Interviewer: A proline just past the end of a strand stands out at this site. The target is a Streptomyces Rieske (2Fe-2S) protein: MTAGAPQLRGGSRTEPVVRQVTEDLVLVEMGDRKVLAAARCPHRQGKLKFARVDGERLRITCPLHHSTFDLTDGARLSGPKCDTLRVVDALPDPPPGAAS

The starting binder is a nanobody, numbered sequentially along its chain: EVQLVESGGGVVQPGGSLRLSCAASGFTGITIGMYWYRQAAGIERELIASIIIDGSTSYVDSVKGRFTISRDNSENTMYLQMNSLRAEDTGLYYCAKRVLPSGFSPRDLRGFTYWGQGTLVTVSS

Structure prediction before any mutation:
Amino acid sequence: MTAGAPQLRGGSRTEPVVRQVTEDLVLVEMGDRKVLAAARCPHRQGKLKFARVDGERLRITCPLHHSTFDLTDGARLSGPKCDTLRVVDALPDPPPGAAS
Amino acid sequence: EVQLVESGGGVVQPGGSLRLSCAASGFTGITIGMYWYRQAAGIERELIASIIIDGSTSYVDSVKGRFTISRDNSENTMYLQMNSLRAEDTGLYYCAKRVLPSGFSPRDLRGFTYWGQGTLVTVSS
Repeated sequence: MTAGAPQLRGGSRTEPVVRQVTEDLVLVEMGDRKVLAAARCPHRQGKLKFARVDGERLRITCPLHHSTFDLTDGARLSGPKCDTLRVVDALPDPPPGAAS
Repeated sequence: EVQLVESGGGVVQPGGSLRLSCAASGFTGITIGMYWYRQAAGIERELIASIIIDGSTSYVDSVKGRFTISRDNSENTMYLQMNSLRAEDTGLYYCAKRVLPSGFSPRDLRGFTYWGQGTLVTVSS
């Protein structure tokens, strides 16, 4: 017996996207988060425009030797020893709230 | 000396339209983005629209389809076209600009955010 229930899909969610925005910077979009990062991996200058992004865990993995960084602060989470990835949030912090 | 100046606020009836402008001057370096915030009485200032370095735009759900952010080719002036205005849209509207200053280093990325003084929008019959 086949059920006649309609095939419902959740709406399209934005998949993580990495794009080159200047020679030195990539933009990483993960849902409503937008992070600018250095375009080259600190390990050995792998091109992060080709990186894999885990939007759920907010991580970026360089394609060259698989160094993985936390996109909130740039910390290296795994892979070859290297410096912190430099990141800056594209959206500002909320301004100080008005007194109620 | 850097400066952001909003204009275009005023009093409008529900269903009406306004176009806000934000004129930027004195900035150097790379623009990360420009943003519109609004603040209604008794509510925290909220981000309502953004246009960032790759030209992509974002909106809070309450204004999607009614408000449009844009900027001129020089990025000296940003606009907010506000259509189908509602009483709930009443508030003080601020522009903001976030920059990487001239001479930034990829090894030390720091963004700086600047704010305008605000322009008042009142939606009432």

Designer: That is the target's P92, which follows an exposed stretch from V88 to L91. All structures and outcomes here are computed predictions, not measurements.

Interviewer: In the first round, is the Y35W/P106L variant a stronger binder than the start?

Designer: No, it is predicted to be weaker. In CDR1, Y35 hydrogen-bonds to the target's A90 backbone and rests against its L91 and P92. Tryptophan keeps only the P92 contact. In CDR3, leucine merely grazes target D24, where proline sat snugly. Either loss could matter.

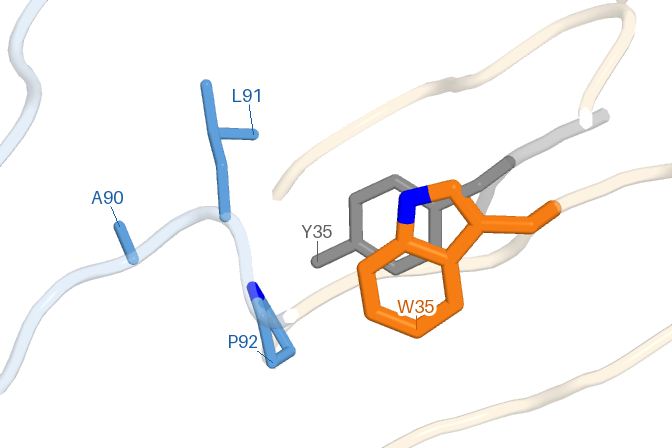
Y35W beside target A90, L91 and P92, with the old side chain gray, the new one orange and target residues blue. Throughout, dashed lines are the polar contacts of just the one model drawn; a bond that most other predictions lack is treated as absent in the text.

Interviewer: Does L100E/D108F improve, impair or maintain binding?

Designer: It is expected to impair it. These CDR3 positions lose their light contacts with target L25, V88 and R86, and binder R107 loses its salt bridge to target D83.

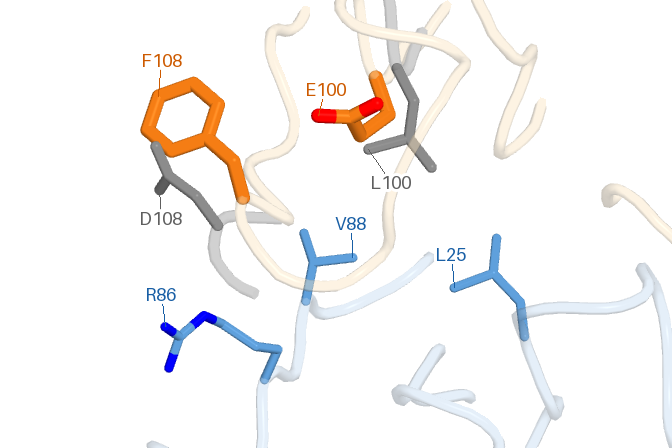
L100E/D108F near target L25, R86 and V88.

Interviewer: Is R98M/T113I likely to reinforce the interaction?

Designer: Yes, predicted binding improves, making this the current lead. Methionine gives up arginine's hydrogen bond to the target's D89 backbone but lies across its V88, A90 and P92, a plausible nonpolar match. Isoleucine touches that proline less than threonine did, while binder Y37 trades packing for a hydrogen bond to its backbone.

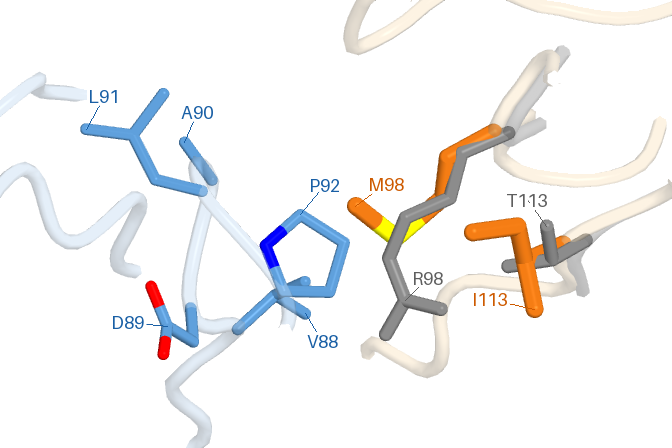
R98M/T113I along target V88 to P92.

Interviewer: How would I32Y/M98V change the interaction?

Designer: It would greatly weaken it, by prediction. Binder I32 normally nestles against target L36 and A90, where tyrosine may be too bulky, and valine may lack methionine's reach. No reliable pose emerges to check either idea.

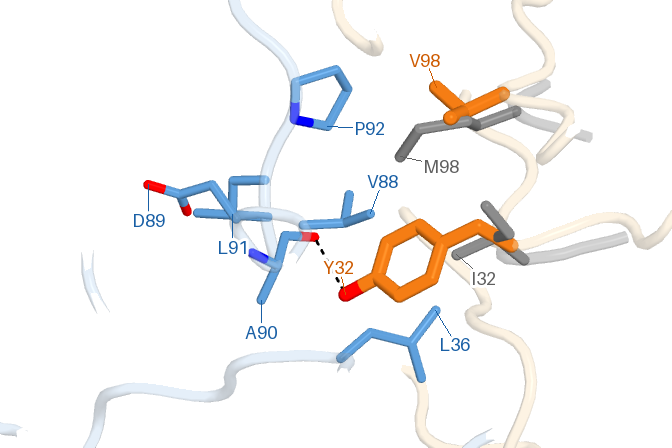
I32Y/M98V near target L36, V88, A90 and P92.

Interviewer: True or false: I52F/R110M would favor binding.

Designer: False; modelled binding falls sharply. In CDR2, phenylalanine leaves target L27 for A90 and L91, while binder M98 loses target V88, so the ring may disturb the fit. Binder position 110 only brushes that valine either way.

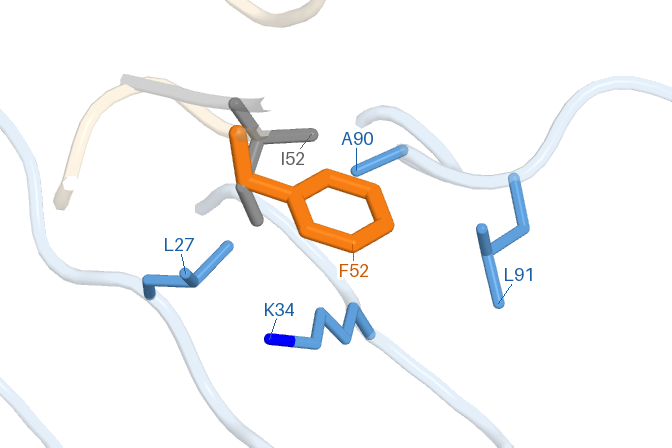
I52F among target L27, K34, A90 and L91.

Interviewer: Is D54G/M98R stronger than the current lead?

Designer: No, it is computed to be weaker. Glycine removes a salt bridge to target R19 and packing against target L27. Arginine regains its backbone hydrogen bond but surrenders methionine's contacts with target V88 and A90.

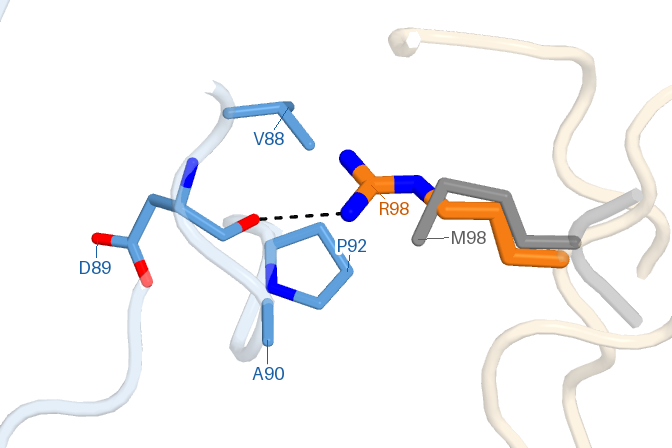
M98R beside target V88, D89, A90 and P92.

Interviewer: What is your estimate for Y35M/M98V?

Designer: It is expected to impair binding severely, with no dependable pose. Methionine cannot donate tyrosine's hydrogen bond to target A90, and valine may cover less of that strand.

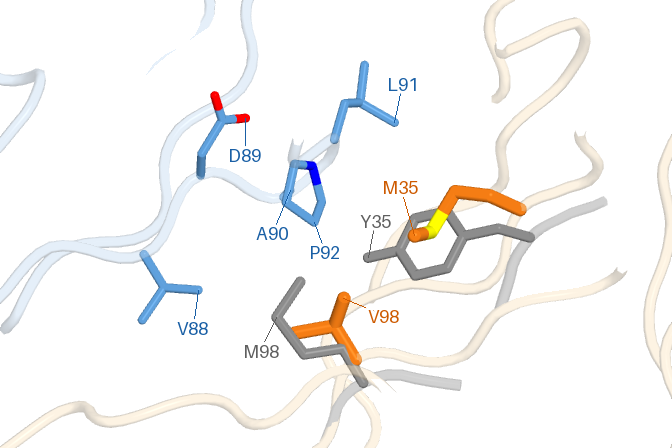
Y35M/M98V along target V88 to P92.

Interviewer: Is I30L/M98R likely to reinforce the interaction?

Designer: No, it is predicted to undermine it badly. Leucine adds a contact with target T22, but arginine again forfeits nonpolar packing, and binder I32 and Y35 both stop packing against target A90.

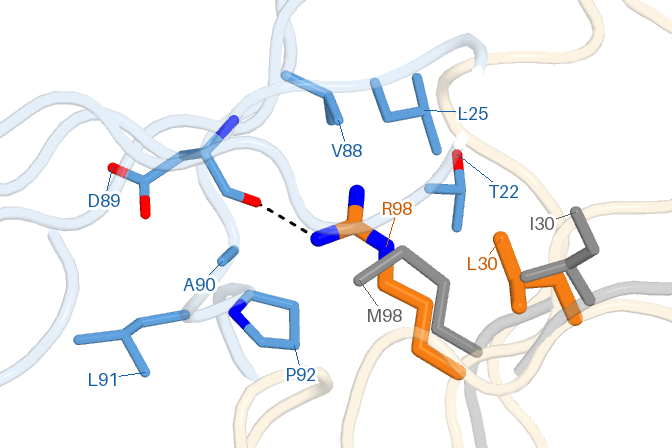
I30L/M98R with target T22, L25 and V88 to P92.

Interviewer: What would M98R/S105D do?

Designer: It would weaken modelled binding considerably. Binder position 105 has no lasting contact before or after, while arginine again loses target V88 and A90. The repetition suggests methionine suits this patch better, though the reversal never comes alone.

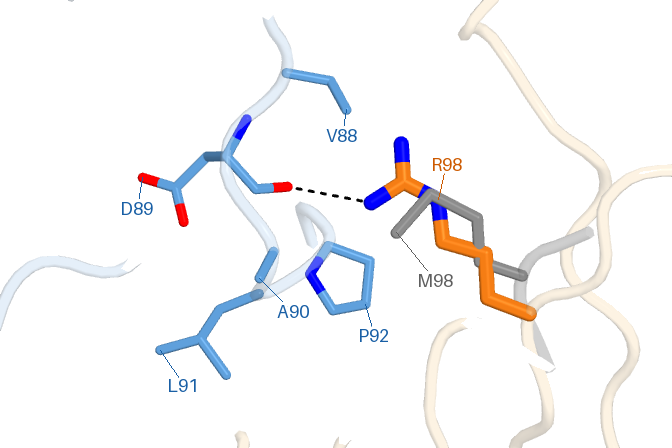
M98R along target V88 to P92.

Interviewer: True or false: I52T/D108N would favor binding.

Designer: False; predicted binding is far poorer, and the pose is uncertain. Smaller, polar threonine may not replace isoleucine against target L27 and K34. Binder D108 only skims target R86, but losing its charge could contribute.

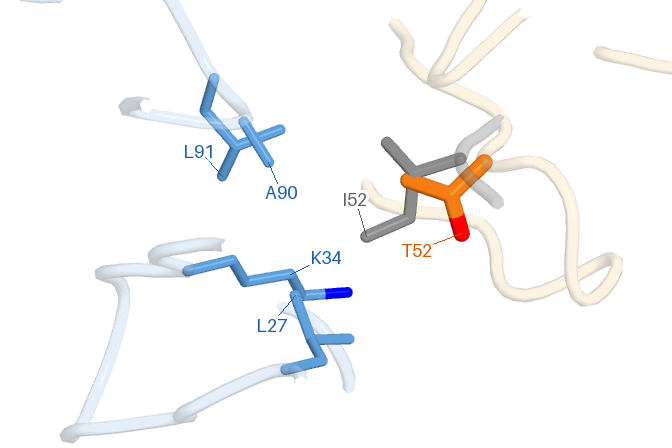
I52T laid onto the earlier design's pose, near target L27, K34, A90 and L91.

Interviewer: Is the F104Y/G111A variant a stronger binder?

Designer: Yes, it is predicted to be stronger, and both substitutions join the current lead. Tyrosine keeps a ring against target L25, while alanine's methyl firms up glycine's faint contact with target V88. Binder Y37 and W115 also gain target P95. Closer packing may explain the improvement, but neither substitution is isolated.

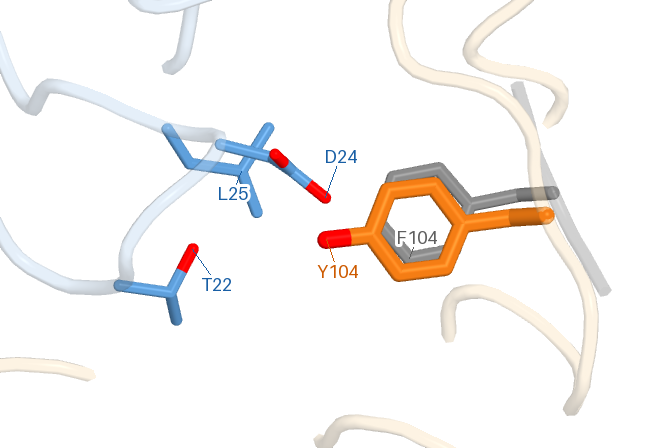
F104Y near target T22, D24 and L25.

Interviewer: Estimate the effect of I30N/Y104D.

Designer: It is expected to impair binding greatly. Asparagine loses a glancing contact with target T22, and aspartate loses the ring's hold on target L25. A short, charged side chain is probably a poor partner for leucine.

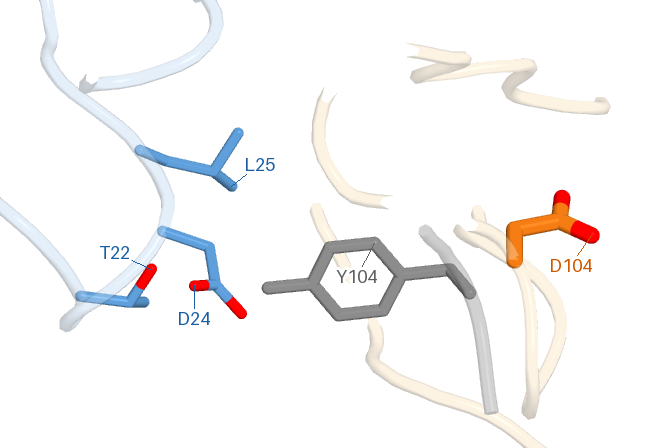
Y104D near target T22, D24 and L25.

Interviewer: Is the interaction likely to be reinforced by T57L/S58R?

Designer: No, predicted binding stays about the same, so the current lead stands. Arginine exchanges serine's contact with target L91 for a salt bridge to target D32. Leucine loses a faint touch on target K34, and binder M98 slips off target V88. Gains and losses may cancel.

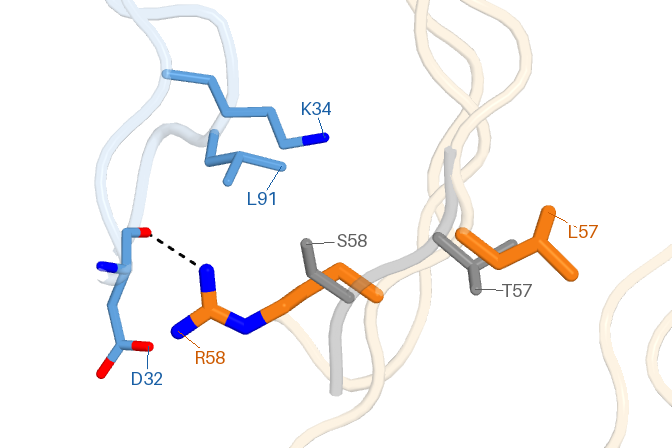
T57L/S58R near target D32, K34 and L91.

Interviewer: How would I53G/L109N change things?

Designer: It would weaken computed binding sharply, leaving no trustworthy pose. Glycine deletes the side chain that meets target V21, and polar asparagine replaces a leucine seated among target L25, A37 and R86. Both plausibly cost hydrophobic packing.

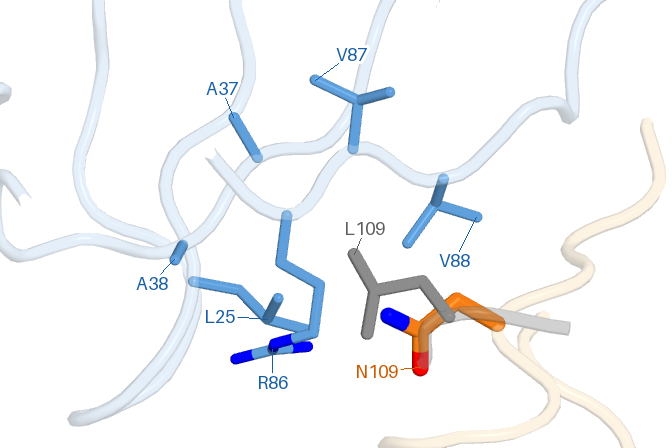
L109N among target L25, A37, R86 and V88.

Interviewer: True or false: I53N/S58T would favor binding.

Designer: False; it is predicted to disfavor it strongly. Asparagine keeps isoleucine's contact with target V21 and adds a hydrogen bond to its backbone, but the nanobody sits differently, with its position 58 leaving target L91 to graze R19. An extra bond in another pose need not be a gain.

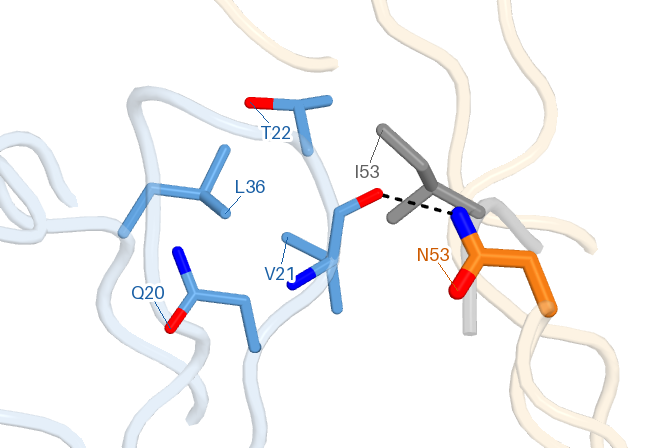
I53N near target Q20, V21, T22 and L36.

Interviewer: Does Y35M/I113F bind more strongly than the current lead?

Designer: No, far more weakly in the prediction. Phenylalanine reaches target P92 and P95 in place of P96, but methionine loses all of tyrosine's contacts. Binder Y37 also loses its bond to the target's P92 backbone, so two hydrogen bonds disappear together.

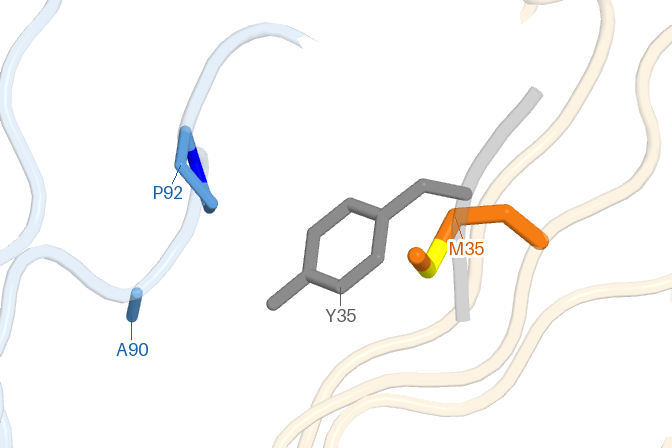
Y35M beside target A90 and P92.

Interviewer: Would Y35V/A111Y improve, impair or maintain binding?

Designer: It is expected to impair it heavily. Valine lacks the hydroxyl that bonds to target A90, and tyrosine may crowd target V88 where alanine fits. Without a credible pose, both remain inferences.

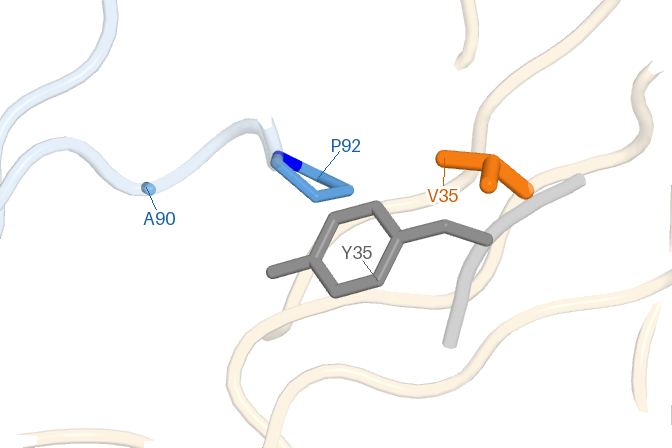
Y35V beside target A90 and P92.

Interviewer: Which design is best overall?

Designer: The one carrying R98M/F104Y/G111A/T113I. It is predicted to bind far better than the start, with moderate confidence in its interface: EVQLVESGGGVVQPGGSLRLSCAASGFTGITIGMYWYRQAAGIERELIASIIIDGSTSYVDSVKGRFTISRDNSENTMYLQMNSLRAEDTGLYYCAKMVLPSGYSPRDLRAFIYWGQGTLVTVSS

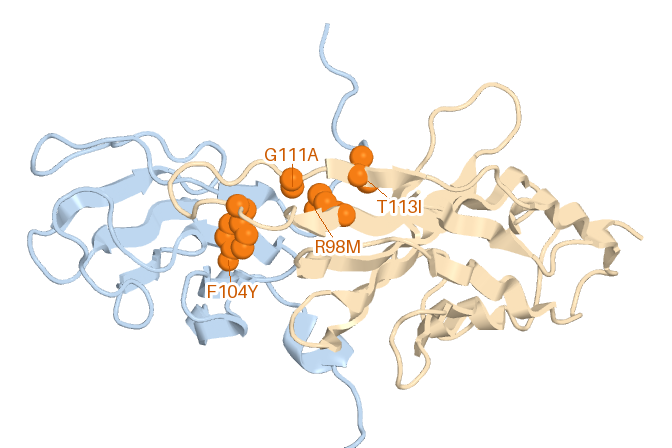
The final complex, with the target pale blue, the binder pale orange and side chains that differ from the start as orange spheres.

Interviewer: What does this target want from a binder?

Designer: The predictions favor nonpolar cover along the target's V88 to P92, pinned by hydrogen bonds to its backbone. On the binder, that means tyrosines at 35 and 37, flexible methionine at 98, isoleucine at 32 and a small alanine at 111. Around target L25, they favor an aromatic ring at binder 104 and leucines at 100 and 109. In CDR2, they favor keeping I52 and I53 against target L27 and V21, with binder D54 paired to target R19.

They disfavor replacing Y35, putting polar or charged groups on those nonpolar patches, and adding large rings at binder 32, 52 or 111. Since every round pairs two substitutions, these preferences at single positions are inferred.